Side-chain choices in a nanobody against a ferredoxin subunit

The target is the ferredoxin subunit of a Polaromonas non-heme iron oxygenase: MNNDWIKAAEVSEVESDGTFGVELGGQEICLYKLDDGIYATDGKCTHGDAYLAQGFIVEGSLIECPLHEGTFDIKTGAPTGAPCSVALKCHKVKVTDGVIYIHLDR

The starting binder is a nanobody (VHH), numbered sequentially along its chain: QVQLQESGGGLVQAGGSLRLSCTYSGQLSTEYIVGWFRQAPGKERETVATLGWGLGWTQYADAVKGRFTISRDNAKDTVYLEMNSLKPEDTAVYYCASIKIGTREDAKYNWGQGTQVTVSS

The predicted pose of the binder on its target:
Amino acid sequence: MNNDWIKAAEVSEVESDGTFGVELGGQEICLYKLDDGIYATDGKCTHGDAYLAQGFIVEGSLIECPLHEGTFDIKTGAPTGAPCSVALKCHKVKVTDGVIYIHLDR
Amino acid sequence: QVQLQESGGGLVQAGGSLRLSCTYSGQLSTEYIVGWFRQAPGKERETVATLGWGLGWTQYADAVKGRFTISRDNAKDTVYLEMNSLKPEDTAVYYCASIKIGTREDAKYNWGQGTQVTVSS
């Protein structure tokens, strides 16, 4: 079933305005706790071998690649700053009883 | 509150190898990274390699990829930078730093004192 939700983390494990890296089924995922909710993307920058969980959140909704200075929109995955040009995959998130679940976009 | 101390710098000929050590005192939580940075005379400080404190994910600047390795030994409270195939362009003061991940505007690096690496041709 492609609709299965996978436990990713406890909400308390993710700092406000912060990132949190997890590995689920061999796939690197980055979680984000923003002012308006929790979001998830693939954990690797599409430009190069860099992990977005080690990057900084910029302007409240962008994630900066830690090595290549490019940015992505956390909520849509869209590249927003060079050299990033290929979108991130975003994953659906739900929060139930303090637990973050994701549905991996395949 | 975490204190970082670098060691292992020195003079080495081109093509040689050197291992830098960064000992840390205190505890780091999973939202931190530890990294090696370098600054050559007249240049800005640049990232060399970083290691995430949670999952241990590593990443490298393009200029050092394939030649340098960052690693962590929790038993010795030490982060290493193994440097192979050294070039004169690698000459710099190397710094260890810890950084709490969050927003760019709140970013604050906790720097060590630095160790000199000089690569002669």
């Amino acid at each position: 079933m492609n609709n299965d939700w996978i436990k990713a983390a406890e909400v308390s494990e993710v700092e406000s305005d912060g990132t949190f890296g997890v590995e689920l089924g061999g796939q690197e995922i980055c979680l984000y706790k923003l002012d308006d909710g929790i979001y998830a993307t693939d954990g690797k920058c599409t430009h190069g071998d860099a992990y977005l969980a080690q990057g900084f959140i910029v302007e409240g909704s962008l994630i900066e690649c830690p090595l290549h200075e490019g940015t992505f929109d956390i909520k849509t995955g869209a590249p927003t700053g060079a050299p990033c040009s290929v979108a991130l995959k975003c994953h659906k998130v739900k929060v139930t009883d303090g637990v973050i679940y994701i549905h991996l976009d395949r | 509150q975490v204190q970082l101390q670098e060691s292992g710098g020195g003079l080495v000929q081109a093509g040689g190898s050197l291992r830098l050590s960064c000992t840390y005192s205190g505890q780091l939580s999973t939202e931190y990274i530890v990294g090696w940075f370098r600054q050559a005379p007249g240049k800005e400080r640049e990232t060399v390699a970083t290691l995430g404190w949670g999952l241990g994910w590593t990443q490298y600047a393009d200029a050092v990829k394939g030649r340098f390795t960052i690693s962590r030994d929790n038993a010795k409270d030490t982060v290493y930078l193994e440097m192979n195939s050294l070039k004169p362009e690698d000459t710099a003061v190397y710094y260890c730093a810890s950084i709490k991940i969050g927003t760019r505007e709140d970013a604050k690096y906790n720097w060590g004192q630095g160790t000199q690496v000089t690569v002669s041709s």

The site spans target strands carrying Asp17 to Glu23, Glu28, Phe56, Ile57 and Glu64, a helical turn at Ala53 and Gln54, and loops including Tyr51, Pro66 and Leu67. All structures and outcomes here are computed predictions about the interface, not measurements. Each candidate makes one substitution in the reference, the best design so far, and is compared with it.

1. K100Y replaces a CDR3 lysine that only grazes target Glu15 and Phe56. The predicted annotation is strongly affinity-reducing. The candidate has no reliable pose, so contacts cannot explain the result, though losing a positive charge beside an acidic surface may contribute.

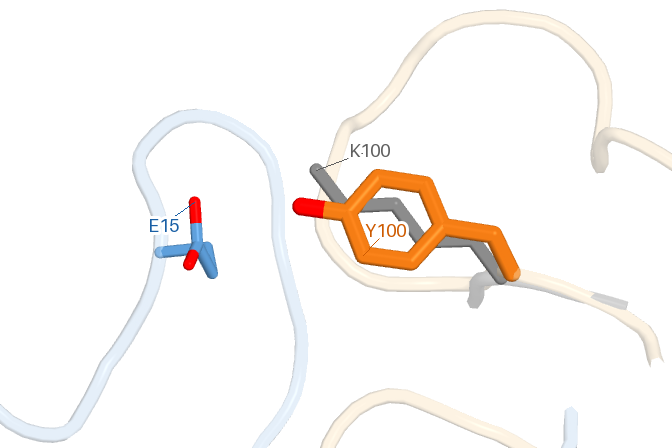
K100Y overlaid on the reference pose near Glu15, with the old side chain gray, the new one orange and target residues blue. Dashes in these pictures mark polar contacts in a single prediction; only those that persist from model to model count as bonds in the text.

2. R104Y changes a CDR3 arginine that lies against target Phe56, forms a salt bridge with Glu64 and makes a backbone hydrogen bond with Ile57. Predicted binding strength is far lower than for the reference. Again no dependable pose emerges. Tyrosine cannot form the salt bridge, which may be part of the cost.

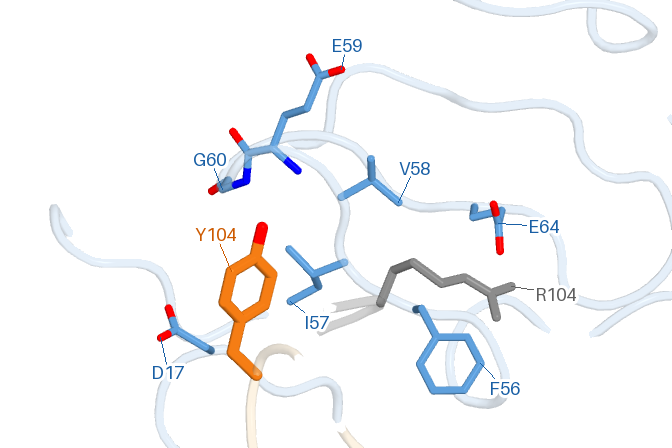
R104Y overlaid on the reference pose near target Phe56, Ile57 and Glu64.

3. I99R alters a CDR3 isoleucine resting on target Phe56. The computed verdict is an improved binder, and it becomes the reference. Arg99 keeps the Phe56 contact and adds a hydrogen bond to the backbone of target Gln54. Binder Gln59 now packs on Gln54 and binder Thr103 on target Ile57, while binder Ile101 leaves Gln54. Arginine probably suits this spot because it can both lie against a ring and donate to a carbonyl.

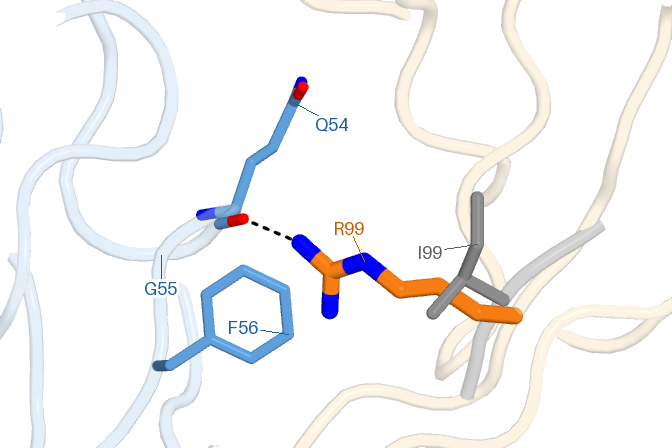
I99R with target Gln54, Gly55 and Phe56.

4. W57I replaces a CDR2 tryptophan that covers target Gly21, Val22, Glu28 and Tyr51 and hydrogen-bonds to Gln54 through the backbone. The substitution is predicted to reduce affinity. Ile57 in the binder retains only the Tyr51 contact and the backbone bond, although binder Gln59 also picks up Tyr51. Isoleucine appears too small to span the patch.

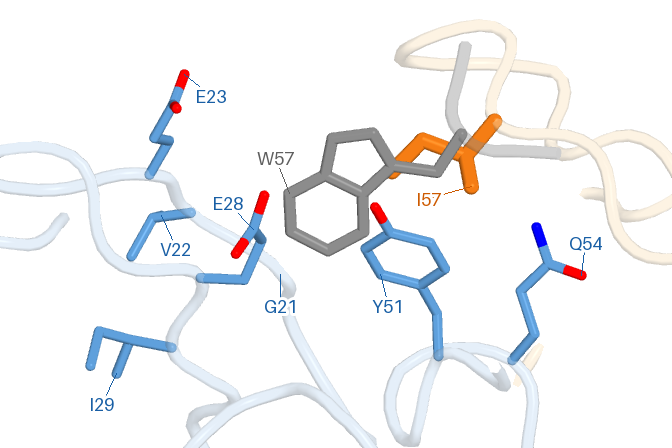
W57I with target Gly21, Val22, Glu28, Tyr51 and Gln54.

5. G102P changes a CDR3 glycine whose backbone hydrogen-bonds to that of target Ile57. Modelled binding falls far below the reference. Pro102 merely brushes target Asp17, and the bond is gone. Binder Thr103 loses target Asp17 and Ile57, and binder Arg104 loses Phe56. Proline has no amide hydrogen and restricts the backbone, so it likely disrupts the loop's pairing with the target strand.

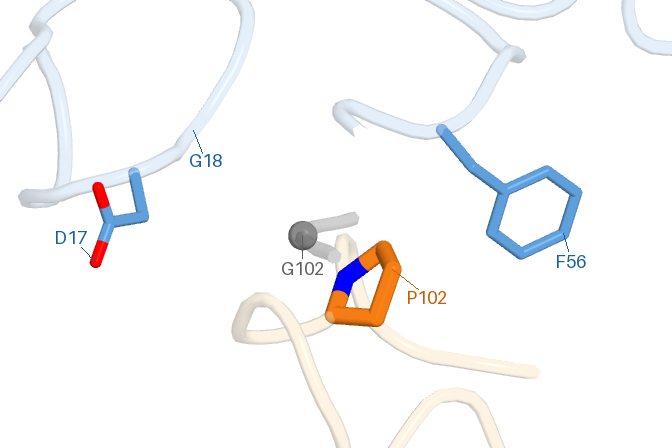
G102P with target Asp17, Gly18 and Phe56.

6. T50L replaces a CDR2 threonine that hydrogen-bonds to target Gln54. The prediction is a roughly equivalent binder, and Thr50 stays. Leu50 gives up the bond and packs against target Pro66, while binder Gln59 trades packing on Gln54 for Tyr51. The new hydrophobic contact seems to offset the lost polar one.

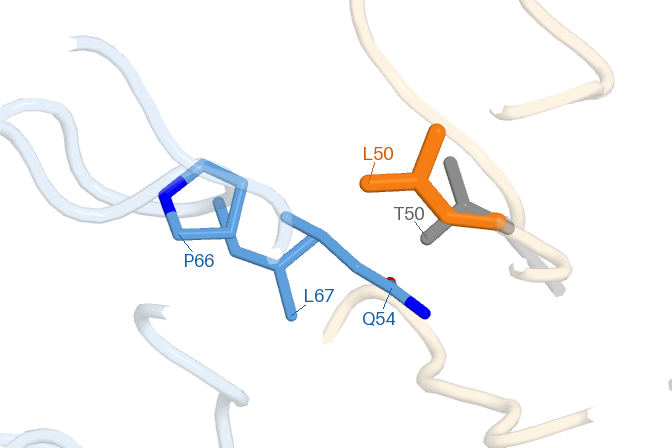
T50L with target Gln54, Pro66 and Leu67.

7. I101Y alters a CDR3 isoleucine that sits against target Thr19 in the reference. The computed annotation is sharply affinity-reducing. Tyr101 lies on target Ala53 and Gln54 instead. Binder Gln59 loses its packing on Gln54, and binder Thr103 and Arg104 lose their contacts with target Ile57, including a backbone bond. The bulky ring apparently pulls CDR3 out of position.

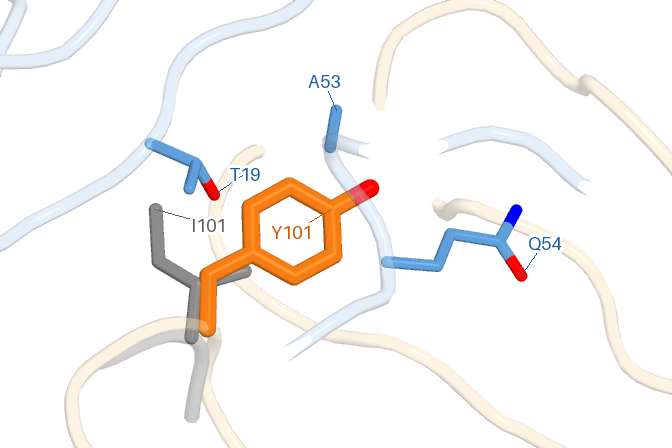
I101Y with target Thr19, Ala53 and Gln54.

8. R104N returns to the arginine that engages target Phe56, Ile57 and Glu64. Binding is expected to be weaker than for the reference. Asn104 loses all three and touches target Asp17, and binder Gly102 loses its backbone bond to Ile57. Binder Ile101 gains packing on target Gln54 as binder Gln59 loses it, and binder Glu31 moves away from the like charge of target Glu15. Together with R104Y, this suggests that a long, positive side chain anchors the loop.

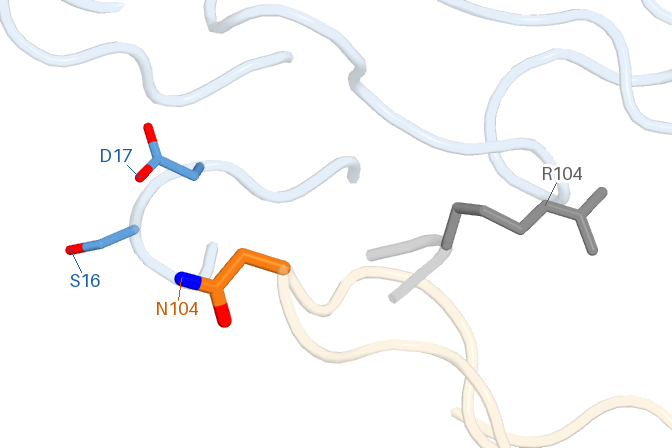
R104N near target Ser16 and Asp17, with the earlier binder overlaid on the new pose.

9. L55V shortens a CDR2 leucine that contacts target Gly21 and Val22. The modelled verdict is an improved binder, so this candidate, carrying Arg99 and Val55, becomes the reference. Val55 touches only Gly21, and binder Glu31 gains packing on target Glu15. The contacts do not readily explain the gain, though a compact side chain may sit more easily against the strand.

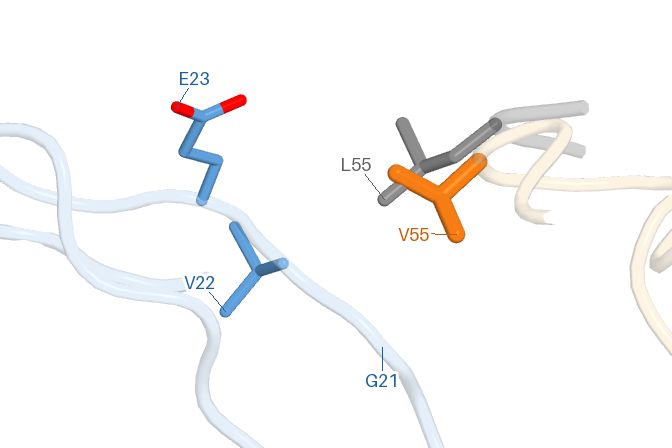
L55V with target Gly21, Val22 and Glu23.

10. I33L swaps a CDR1 isoleucine resting on target Gln54 for its isomer. The predicted effect is reduced affinity. Leu33 still touches Gln54, but binder Ile101 loses target Gly18 and Thr19, and binder Thr103 loses target Ile57. The branching of isoleucine may help support the neighbouring CDR3.

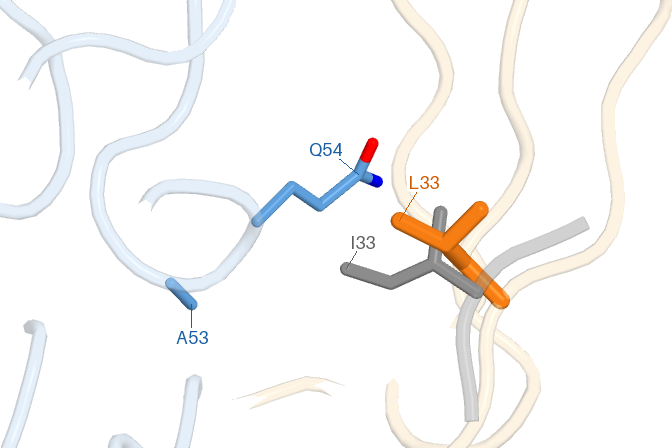
I33L with target Ala53 and Gln54.

11. A107F enlarges a CDR3 alanine that touches target Phe56. Computed binding strength is about level with the reference, which keeps Ala107. Phe107 also packs on Phe56, and binder Glu105 gains a hydrogen bond to the backbone of target Glu59. There seems to be room for a ring, but little reward for it.

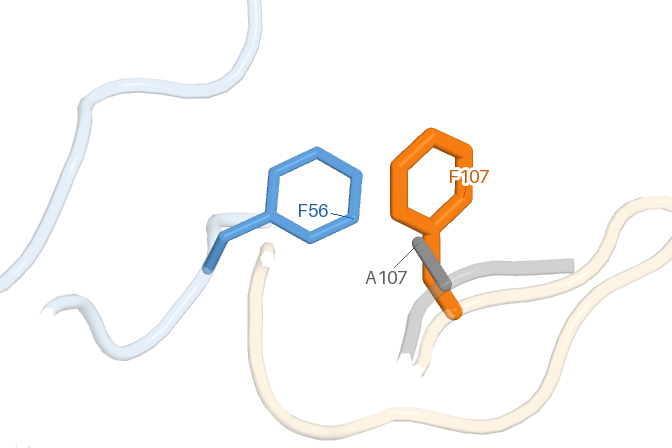
A107F with target Phe56.

12. A107G removes the same alanine's methyl group, its contact with target Phe56. The predicted verdict is an impaired binder. Gly107 hardly reaches Phe56, and packing is lost between binder Glu31 and target Glu15, binder Ile101 and target Gly18, and binder Thr103 and target Ile57. A methyl appears sufficient here, whereas glycine may leave a gap and loosen the loop.

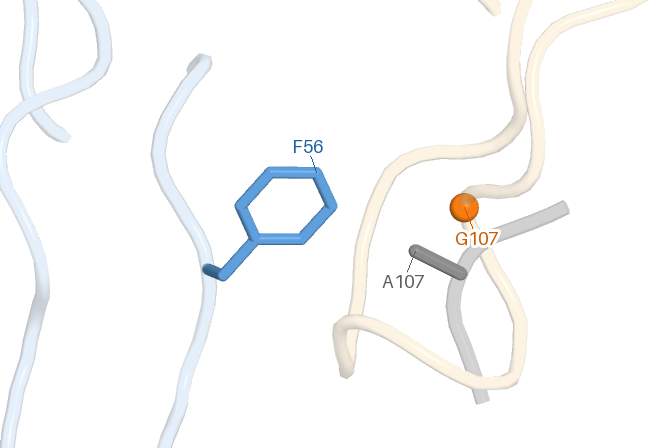
A107G with target Phe56.

13. W57R puts arginine in place of the tryptophan spanning target Gly21, Val22, Glu28 and Tyr51. The modelled annotation is strongly affinity-reducing. Arg57 forms salt bridges with target Glu23 and Glu28 and keeps the Glu28 and Tyr51 packing and the backbone bond to Gln54. However, it leaves Gly21 and Val22, binder Val55 also loses Gly21, and binder Glu31 loses its packing on target Glu15. The charge pairs apparently cannot repay the lost nonpolar cover.

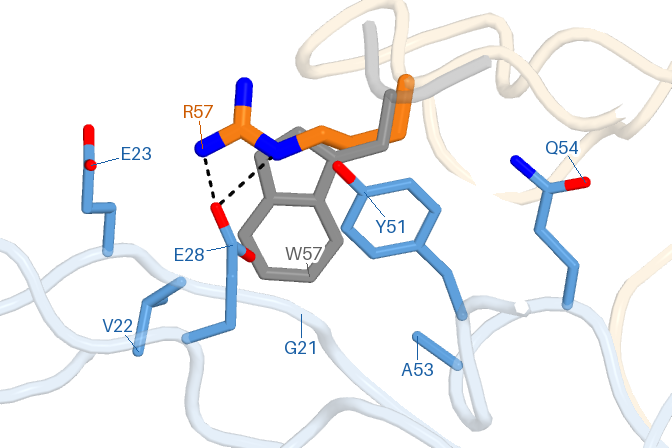
W57R with target Gly21, Val22, Glu23, Glu28 and Tyr51.

14. W57Y tries a smaller aromatic on that same patch. Predicted binding is much weaker than for the reference. Tyr57 hydrogen-bonds to target Glu28, packs on Glu28 and Tyr51 and keeps the backbone bond, but it misses Gly21 and Val22, and binder Val55 again loses Gly21. The breadth of tryptophan's double ring seems to matter more than aromatic character alone.

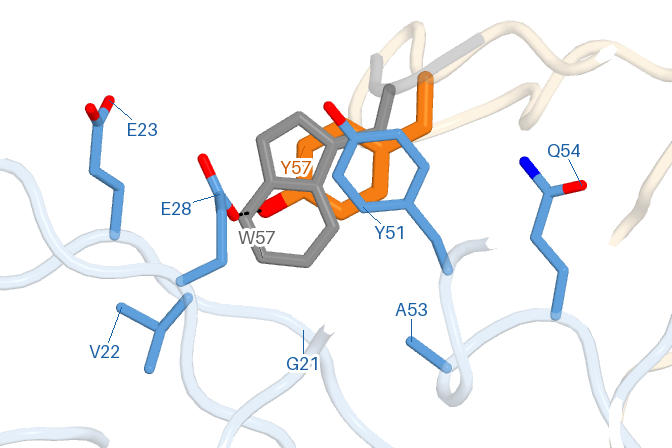
W57Y with target Gly21, Val22, Glu28 and Tyr51.

15. R99K exchanges the arginine that lies on target Phe56 and bonds to the Gln54 backbone for another basic residue. The computed verdict is a severely impaired binder. Lys99 keeps both contacts, and only the packing of binder Thr103 on target Ile57 disappears, which hardly accounts for so large a drop. Charge alone seems insufficient, and arginine's flat guanidinium group may fit better against the ring.

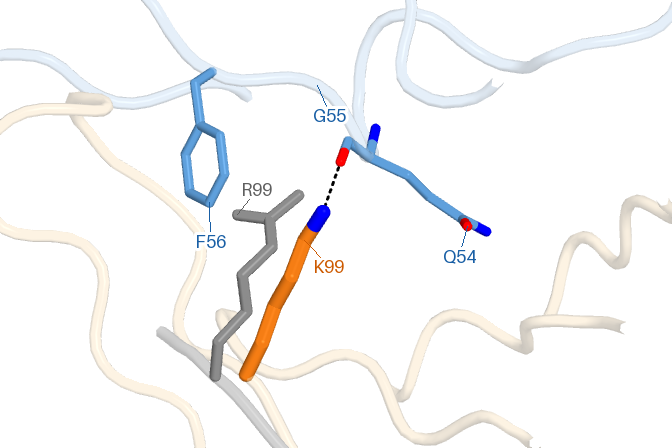
R99K with target Gln54, Gly55 and Phe56.

16. L51T changes a CDR2 leucine that scarcely touches target Gln54. The substitution is predicted to lower affinity. Thr51 is just as marginal, so the contacts offer no explanation. Leucine may instead support CDR2 from within the nanobody.

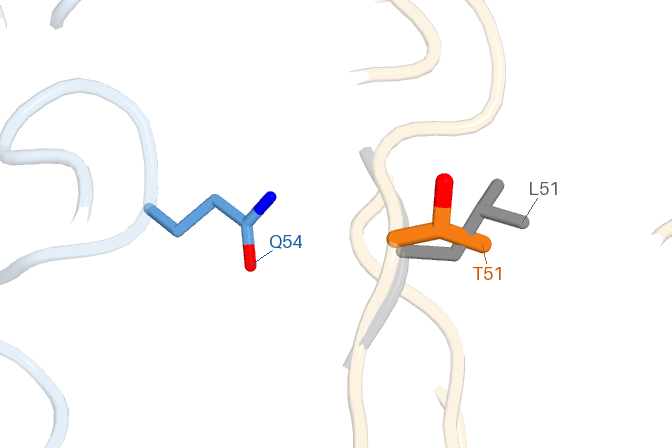
L51T with target Gln54.

17. W57I is tried again, now beside Val55, removing the tryptophan that covers target Gly21, Val22, Glu28 and Tyr51. Expected binding strength is far below the reference. As before, the isoleucine keeps only Tyr51 and the backbone bond to Gln54, and binder Gln59 gains Tyr51. This time binder position 55 also loses Gly21. The penalty is larger than in candidate 4, perhaps because Leu55 could still cover Gly21 and Val22 there.

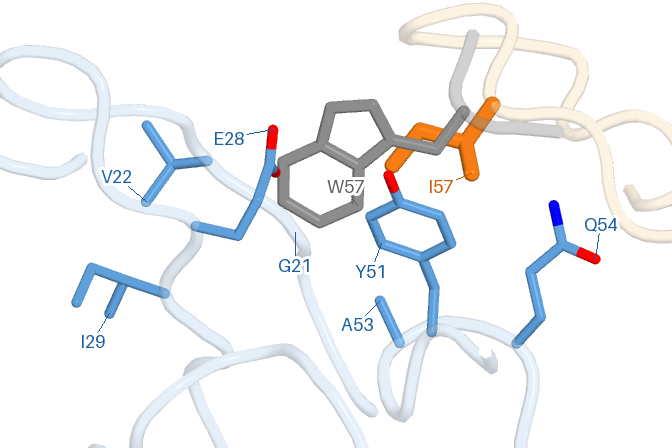
W57I in the Val55 background with target Gly21, Val22, Glu28 and Tyr51.

The best design overall is candidate 9, which carries I99R and L55V. It has a confidently modelled interface and is predicted to bind better than the starting nanobody.

Its sequence is: QVQLQESGGGLVQAGGSLRLSCTYSGQLSTEYIVGWFRQAPGKERETVATLGWGVGWTQYADAVKGRFTISRDNAKDTVYLEMNSLKPEDTAVYYCASRKIGTREDAKYNWGQGTQVTVSS

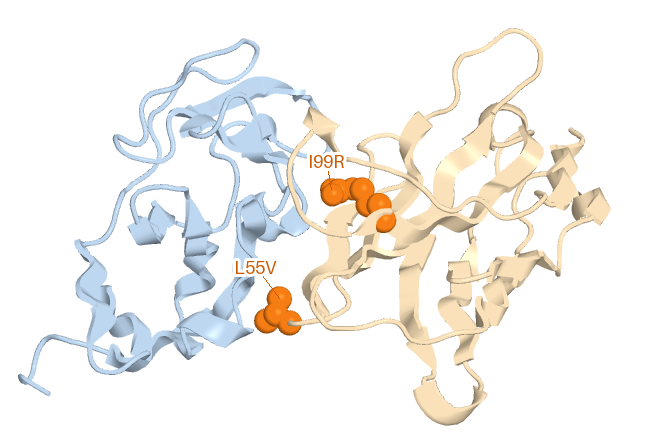
The final complex, with the target pale blue, the binder pale orange and the side chains that differ from the start as orange spheres.

Against this target, the predictions favor a CDR3 that pairs its backbone with target Ile57 and surrounds Phe56. In the binder, this means arginine at 99 to reach the Gln54 backbone, glycine rather than proline at 102, and arginine at 104 to pair with Glu64. Position 107 needs at least a methyl group. Isoleucine is preferred to tyrosine at 101 and to leucine at 33.

In CDR2, the predictions favor tryptophan at 57, covering target Gly21, Val22, Glu28 and Tyr51, with the compact Val55 beside it. Position 50 accepts either threonine or leucine. Binder Gln59 hydrogen-bonds to target Tyr51 and Gln54, and binder Lys65 pairs with target Asp49, but neither is tested by substitution.

The predictions argue against trading the cover of Trp57 for polar contacts, against assuming that lysine can stand in for Arg99, and against treating binder Lys100 and Leu51 as free to change simply because they make so little contact with the target.